Engineer: The target is the host attachment protein from Acetobacteraceae: MSKGTTWYVVADGGKARILAGDADNLRTLQHFDASGHGDTDEDASAGTSQLKAPKSDPHDQSKSHFAKQVAARLNEAVRTGKVDEIVLAAPAHMLHDIREALDKAASAKLGKSLSKDLTNTPEHDLAAHFA

The starting nanobody, numbered sequentially along its chain, is: QLQLVETGGGLVKPGGSLRLSCVVSGFLVNDYEMAWVRQAPGKELEWVSSIVSGGGSTYYEDSVKGRFTISTDNAKNTLYLQMSSLKPEDTAVYYCARARVYVDRKMDEYAHWGQGTQVTVSS

Folding the sequences together gives this model.
């Protein structure tokens, strides 16, 4: 019986990686960077960043804009059938902001989350943190 | 038994400084992610700053970045928030909180809270 697709998301307030695979073979699918500039169109993500984060309406400006970008990507991936389970690791405030911005379908795909900043952990070391 | 006790609040003029302390008992402050969260009159709780377990990385809400510094003193088992360049909009009750390590879909990310300490910034 084949296993559904699991995405591993490691994030902090300024950067994130989405990884896929199994416990011994995670590979980065996408990375995000929330720099302080309005021109964050670095070429490194040009081929995978076809979706720009929605421009926030003024009502949402009091919350983490970057968390909403991460959540928007996850909402789209669940809506288009790309992922069956999401495992999330981020500092607790970032977990909160991402989880609040997930839609109902994406929220239903969340597994257990970790309150850890693993954004600087190399791919080959990540599996131990998710076990 | 777990206890978090905030002190150091008070009345201060705009531009002033305060240091908040949270003395922790029942667990080691360095073993958990710790946070300061504030509630201004009539507003919802707002996360202010966090420090990861082990005391490495720190995080700040945008409006306090560059003005507030979170830190721990492991010998005293105490979390601090050094606040400078205070503004009237910083007026709030400030709480220290401990994050959960594992968070199921329906759990709040913070499990244990102090009683809070009032900070009032007024000319």
């Amino acid at each position: 019986m084949s296993k559904g697709t699991t995405w591993y998301v490691v994030a902090d307030g300024g950067k994130a990686r989405i990884l896929a695979g199994d416990a011994d073979n995670l590979r980065t699918l996408q990375h995000f960077d929330a720099s302080g500039h309005g021109d964050t169109d670095e070429d490194a993500s040009a081929g995978t960043s076809q979706l720009k984060a929605p421009k926030s309406d003024p009502h949402d400006q009091s919350k983490s804009h970057f968390a909403k970008q991460v959540a928007a990507r996850l909402n789209e991936a669940v809506r288009t059938g790309k992922v069956d389970e999401i495992v999330l690791a981020a500092p607790a405030h970032m977990l909160h902001d991402i989880r609040e911005a997930l839609d109902k379908a994406a929220s239903a795909k969340l597994g257990k989350s970790l309150s850890k900043d693993l954004t600087n952990t190399p791919e080959h070391d990540l599996a131990a943190h998710f076990a | 038994q777990l206890q978090l006790v905030e002190t150091g609040g008070g009345l201060v003029k705009p531009g002033g400084s305060l240091r908040l302390s949270c003395v922790v008992s029942g667990f080691l402050v360095n073993d958990y992610e710790m946070a300061w969260v504030r509630q201004a009159p009539g507003k919802e709780l707002e996360w202010v700053s966090s420090i990861v377990s082990g005391g490495g990385s720190t995080y700040y809400e945008d409006s306090v970045k560059g003005r507030f510094t979170i830190s721990t003193d492991n010998a005293k088992n105490t979390l601090y928030l050094q606040m400078s360049s205070l503004k009237p909009e910083d007026t709030a009750v400030y709480y220290c909180a401990r994050a959960r390590v594992y968070v199921d879909r329906k759990m709040d990310e913070y499990a244990h809270w102090g009683q809070g300490t009032q900070v009032t910034v007024s000319s």

Analyst: All structures and binding effects discussed here are computed, not measured.

Engineer: The first mutant is V103Y/R105P. Binder V103 pairs backbone to backbone with target S113, while R105 hydrogen-bonds to the target's R99 and A108 and rests against L110. How does it fare?

Analyst: It scores far below the starting design, which remains the reference. No reliable binding pose emerges, so contacts cannot show which replacement is responsible.

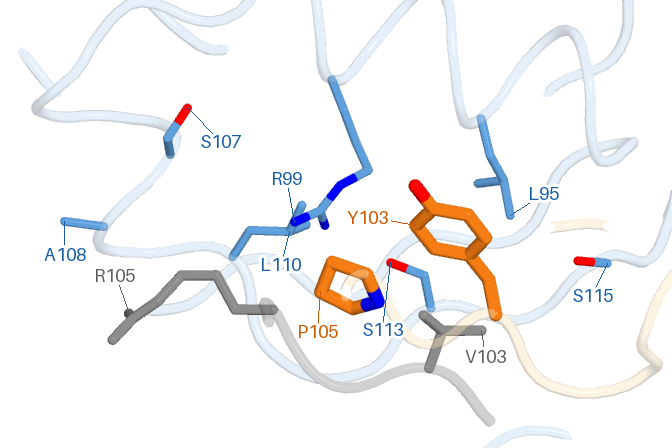
V103Y/R105P near target R99, L110 and S113, with old side chains gray, new ones orange and target residues blue. Only one of the repeated predictions is pictured each time, with dashes for its possible hydrogen bonds; the text goes by what most predictions agree on, which may be fewer bonds.

Engineer: What about E109S/Y110V? Binder E109 lies against target A92, L95 and H96, hydrogen-bonds to H96 and forms a salt bridge with R99. Y110 touches target A92 and bonds to the H93 backbone.

Analyst: This pair comes out far behind in the prediction, with no dependable placement. The shorter side chains probably cannot reach the same partners on the helix, and serine lacks glutamate's charge.

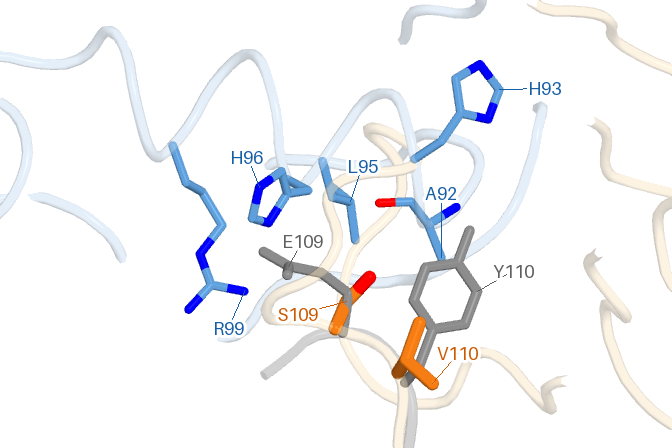
E109S/Y110V laid onto the reference pose, beside target A92, H93, H96 and R99.

Engineer: Binder D104 hydrogen-bonds to target R99 through its backbone. What does D104G do?

Analyst: It scores far below the reference, and its pose is uncertain. Glycine could make the same backbone bond, so the cost may come from a more flexible CDR3 loop or the missing charge.

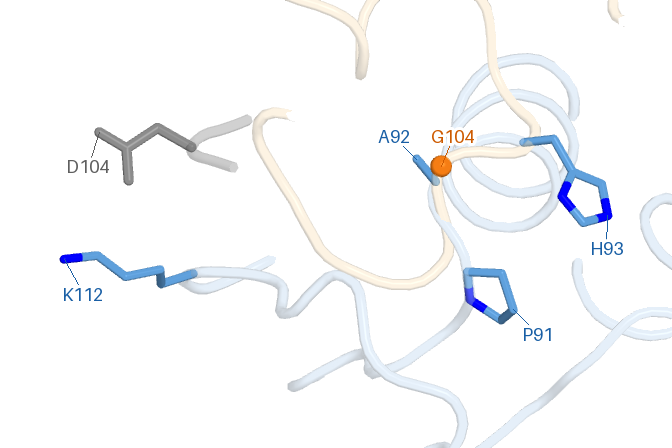
D104G overlaid on the reference pose, with target P91, A92, H93 and K112.

Engineer: Next is Y102W/R105P. Binder Y102 leans on target K112 and L114, and R105 meets the target's R99, A108 and L110.

Analyst: That mutant comes out far ahead and becomes the reference. W102 covers target K112, S113, L114 and F130. P105 keeps the backbone bond to target R99 and trades the A108 and L110 contacts for G111. The larger ring plausibly buries more nonpolar surface, and proline may stiffen the loop, but their contributions are not separated here.

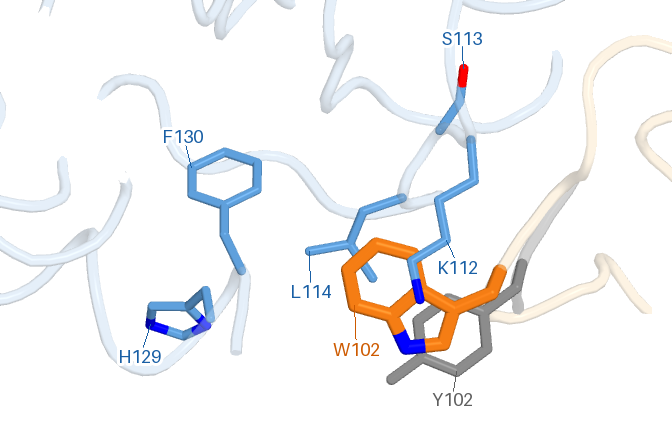
Y102W among target K112, S113, L114 and F130.

Engineer: From there, consider Y59L/P105L. Binder Y59 sits against target P91 and H93 and hydrogen-bonds to D117, while P105 meets target R99 and G111.

Analyst: The prediction puts it far behind and settles on no clear pose. Leucine lacks both tyrosine's aromatic ring and hydroxyl and proline's backbone restraint, so either replacement could be costly.

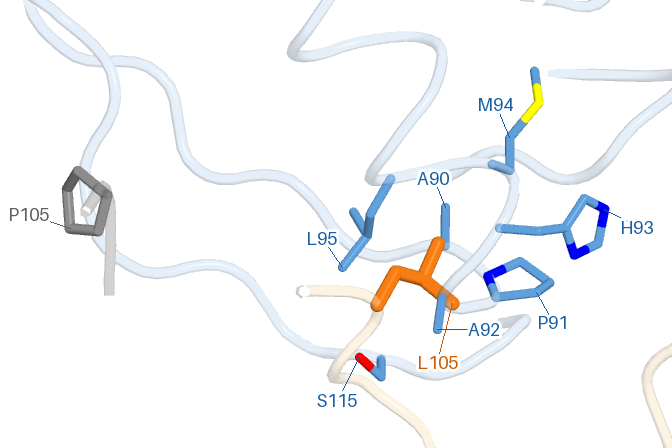
P105L laid onto the reference pose, with target P91, A92, H93 and L95.

Engineer: Binder A99, in CDR3, only grazes target A92 and S115. How does A99Y compare?

Analyst: It scores far below the reference and cannot be placed with confidence. The position likely has too little room for an aromatic ring, which could displace the loop or the target.

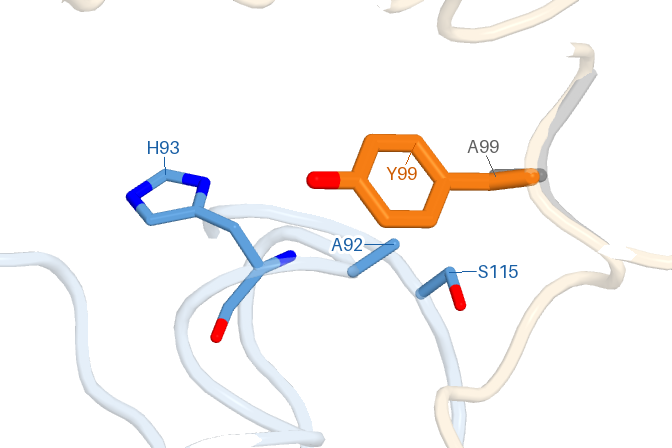
A99Y overlaid on the reference pose, near target A92, H93 and S115.

Engineer: And V101E/E109P? Binder V101 pairs with the backbone of target S115, and E109 engages the target helix at A92, L95, H96 and R99.

Analyst: It comes out far behind. E101 preserves the backbone pairing, but P109 only touches target A92 and H96. Losing the hydrogen bond and salt bridge is a likely cause, though the new charge at 101 may contribute.

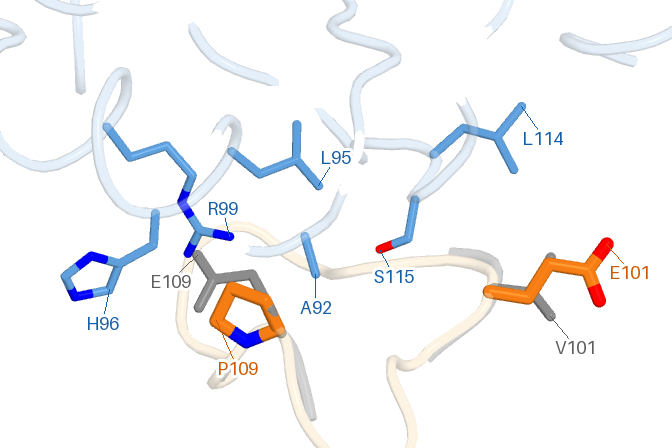
V101E/E109P with target A92, H96, R99 and S115.

Engineer: In S53D/M107D, binder S53 has no lasting target contact, and M107 bonds to target R99 through its backbone. What happens?

Analyst: This one scores above the reference, and both replacements carry forward. D53 finds no stable partner and D107 keeps the same bond, so contacts do not explain the gain. Extra negative charge might suit a site bearing arginine and lysines.

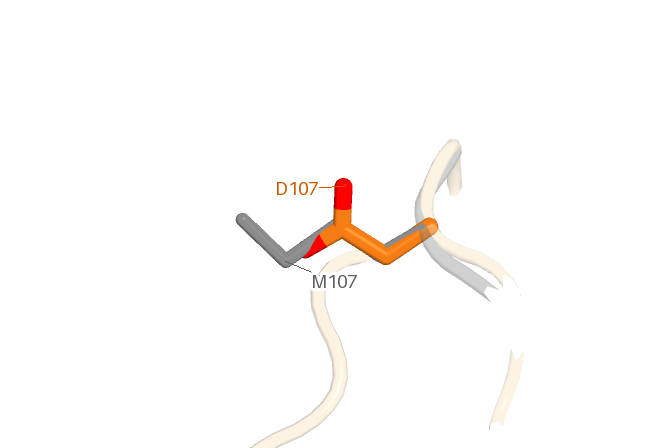
M107D on the binder, with no target residue near enough to draw.

Engineer: Binder V52, in CDR2, makes no consistent contact with the target. What about V52S?

Analyst: V52S comes out ahead in the prediction and is the new reference. Serine gains no contact itself, but neighbouring D53 now forms a salt bridge with target K116. The smaller, polar residue may let CDR2 settle where the aspartate can reach that lysine.

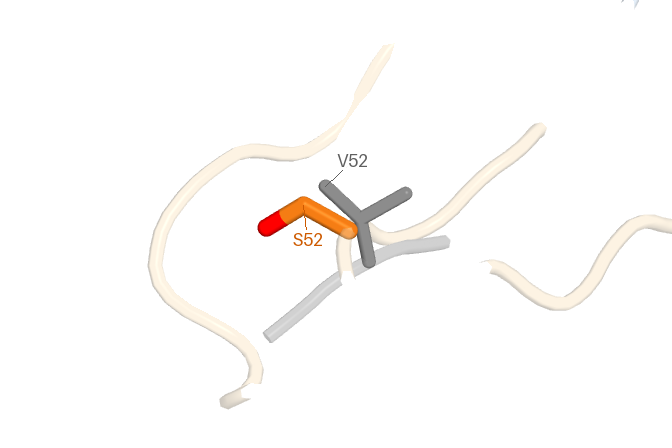
V52S on the binder, with no target residue in drawing range.

Engineer: D53E/R100A alters that partner of target K116, along with binder R100, whose backbone bonds to target S115. Where does it land?

Analyst: Below the reference. Both the salt bridge and the backbone bond survive, leaving no explanation in the contacts. Glutamate's extra flexibility could matter, or arginine may help support the loop.

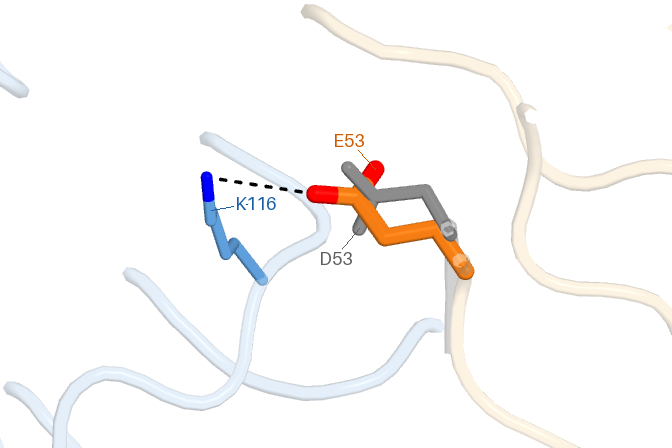
D53E beside target K116.

Engineer: Take R100A/V103Y, where the original residues make backbone bonds to target S115 and S113, respectively.

Analyst: It scores far below the reference. A100 loses its bond and just brushes S115, while Y103 keeps its pairing and presses on target L95, S113 and S115. Binder E33, W47 and P105 also gain contacts. Since alanine kept its bond in the previous mutant, the bulky tyrosine may be shifting the loop, with the added contacts failing to compensate.

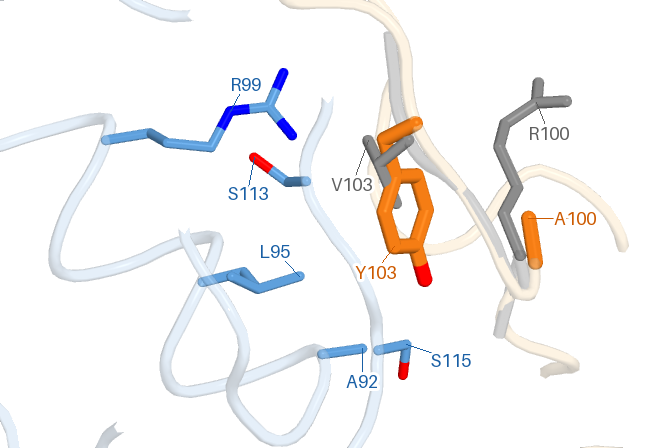
R100A/V103Y near target L95, S113 and S115.

Engineer: How about V103Y/E109P? That changes the binder residue paired with target S113 and the glutamate bonded to target H96 and R99.

Analyst: The mutant falls far behind in the prediction. Y103 stays paired and lies against target L95, R99 and S113, but P109 retains only contact with A92 and H96. Extra packing, even with a new bond from binder E33 to target S115, apparently cannot offset the lost polar interactions, and tyrosine may itself crowd the site.

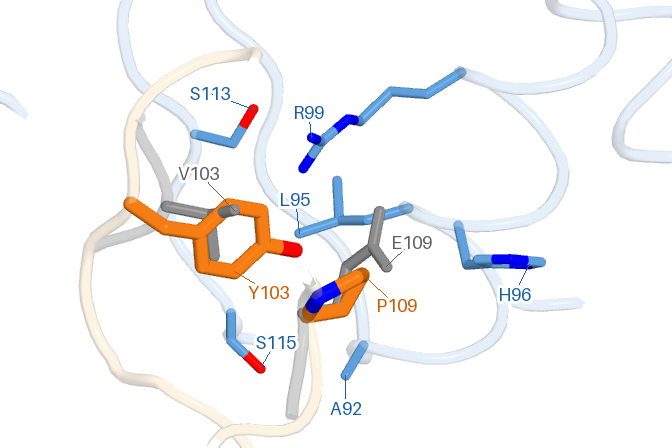
V103Y/E109P with target L95, H96, R99 and S113.

Engineer: Next comes Y59H/W102L. Binder Y59 meets target P91, H93 and D117, and W102 spans target K112, S113, L114 and F130.

Analyst: It scores below the reference. H59 touches only target H93 and L102 only K112, although binder V103 adds packing against target S113. Both smaller side chains cover less surface, which probably accounts for the drop.

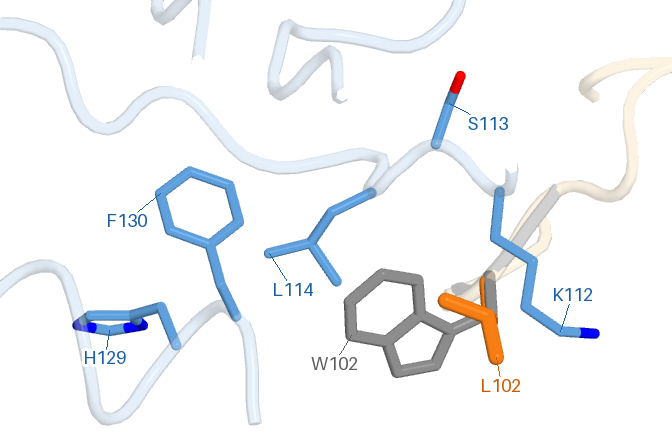
W102L beside target K112, S113, L114 and F130.

Engineer: Binder V29, in CDR1, has no regular partner on the target. What is the result for V29I?

Analyst: It scores about level, so the reference keeps valine. Isoleucine has no steady contact either, consistent with a conservative change outside the interface.

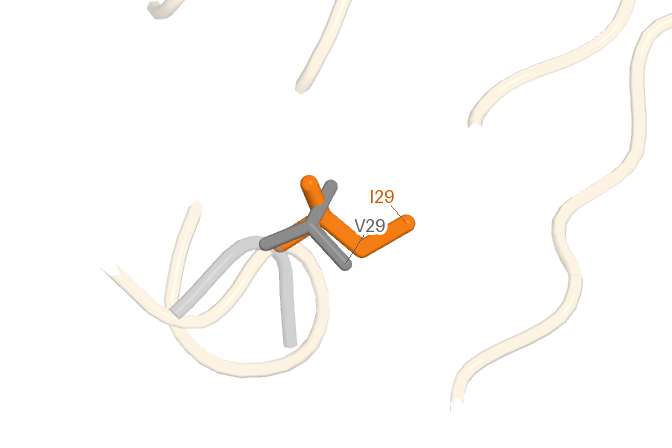
V29I on the binder, with no target residue close enough to show.

Engineer: Now D53E/Y110D. Binder D53 pairs with target K116, while Y110 rests on target A92 and bonds to the H93 backbone.

Analyst: This comes out far behind, without a trustworthy pose. The earlier mutant containing D53E lost less, which points tentatively to Y110D. Aspartate would put a short, charged group where a ring covered the helix.

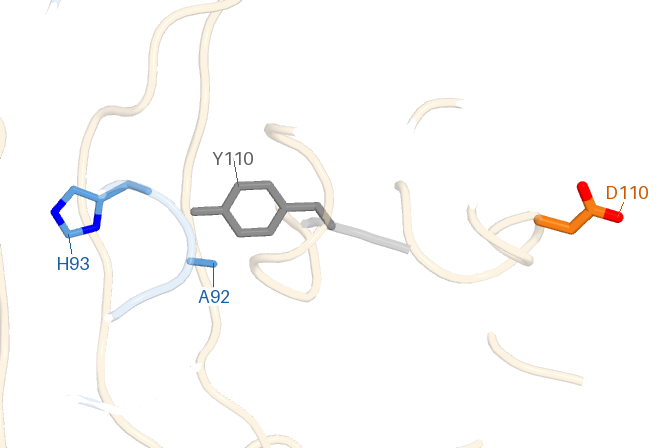
Y110D laid onto the reference pose, next to target A92 and H93.

Engineer: What does E109Y do alone? The binder's glutamate lies along target A92, L95, H96 and R99, with a hydrogen bond to H96 and a salt bridge to R99.

Analyst: It scores far below the reference. Tyrosine still touches the helix and hydrogen-bonds to R99, but the salt bridge and H96 bond are gone. Binder R100, D107 and Y110 also lose their hydrogen bonds, while E33 gains one to target S115. Glutamate's charge and size seem to keep the surrounding interface aligned.

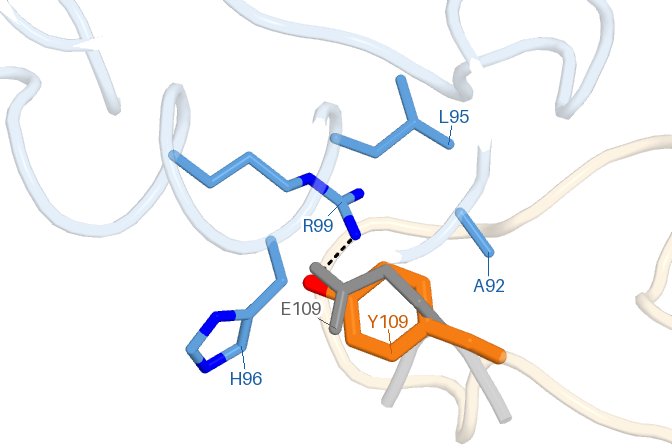
E109Y with target A92, L95, H96 and R99.

Engineer: And D53L/Y59F? Binder D53 bridges to target K116, and Y59 lies on target P91 and H93 while bonding to D117.

Analyst: The prediction places it behind the reference. L53 has no stable contact, and F59 keeps the ring packing but loses the D117 bond. Each replacement removes a polar interaction, and either could explain the decline.

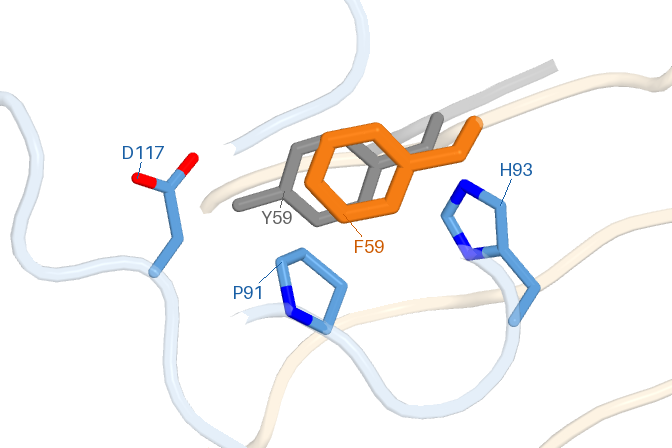
Y59F near target P91, H93 and D117.

Engineer: What of R100S/E109P? Binder R100 makes its backbone bond to target S115, and E109 holds target H96 and R99.

Analyst: It scores below the reference. S100 keeps the bond, and P109 touches target A92, L95 and H96 without glutamate's polar interactions, the likely cost. Binder P105 and Y110 gain packing on target L110 and H93, respectively. The other E109P mutants fell further, suggesting that their accompanying replacements added to the loss.

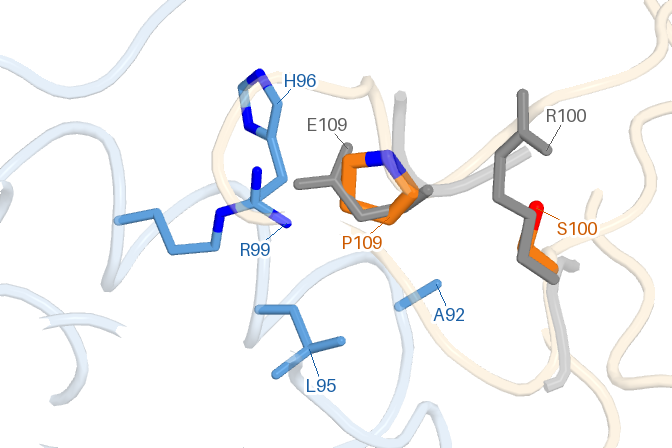
R100S/E109P with target A92, L95, H96 and R99.

Engineer: Which design ranks highest overall?

Analyst: The one carrying V52S/S53D/Y102W/R105P/M107D, which scores far above the start and has a confidently predicted interface: QLQLVETGGGLVKPGGSLRLSCVVSGFLVNDYEMAWVRQAPGKELEWVSSISDGGGSTYYEDSVKGRFTISTDNAKNTLYLQMSSLKPEDTAVYYCARARVWVDPKDDEYAHWGQGTQVTVSS

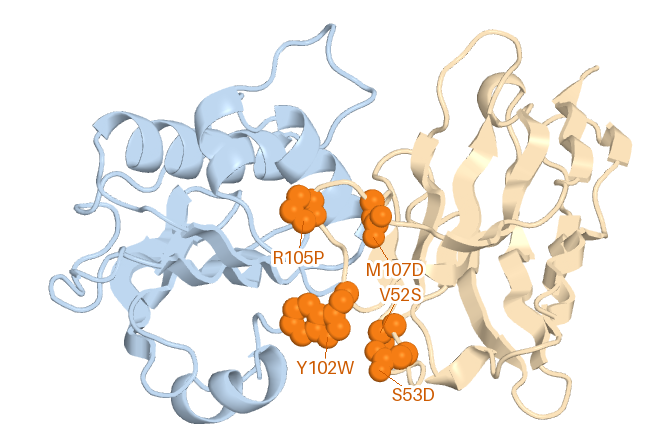
The whole final complex, with the target pale blue, the binder pale orange and side chains that differ from the start as orange spheres.

Engineer: So what does this target want from a binder?

Analyst: The predictions favor a CDR3 that engages both a loop and a helix on the target. Binder positions 100, 101 and 103 make backbone bonds to target S115 and S113, while a large aromatic at 102 reaches L114 and F130. Against the helix, glutamate at binder 109 meets target H96 and R99, and tyrosine at 110 meets A92 and H93. The backbones of binder P105 and D107 also hold R99, although neither replacement is assessed alone.

Outside CDR3, binder E33 and W47 cover target P91 through H93, and tyrosine at 59 supplies both ring packing and a bond to target D117. Aspartate at 53, with serine beside it, reaches target K116.

The predictions disfavor removing the glutamate at binder 109, putting tyrosine at 99 or putting glycine at 104. Paired replacements also caution against bulk at 103 and smaller side chains at 59, 102 and 110. Preserving loop shape and charge pairing appears to matter more for predicted binding than simply adding contacts.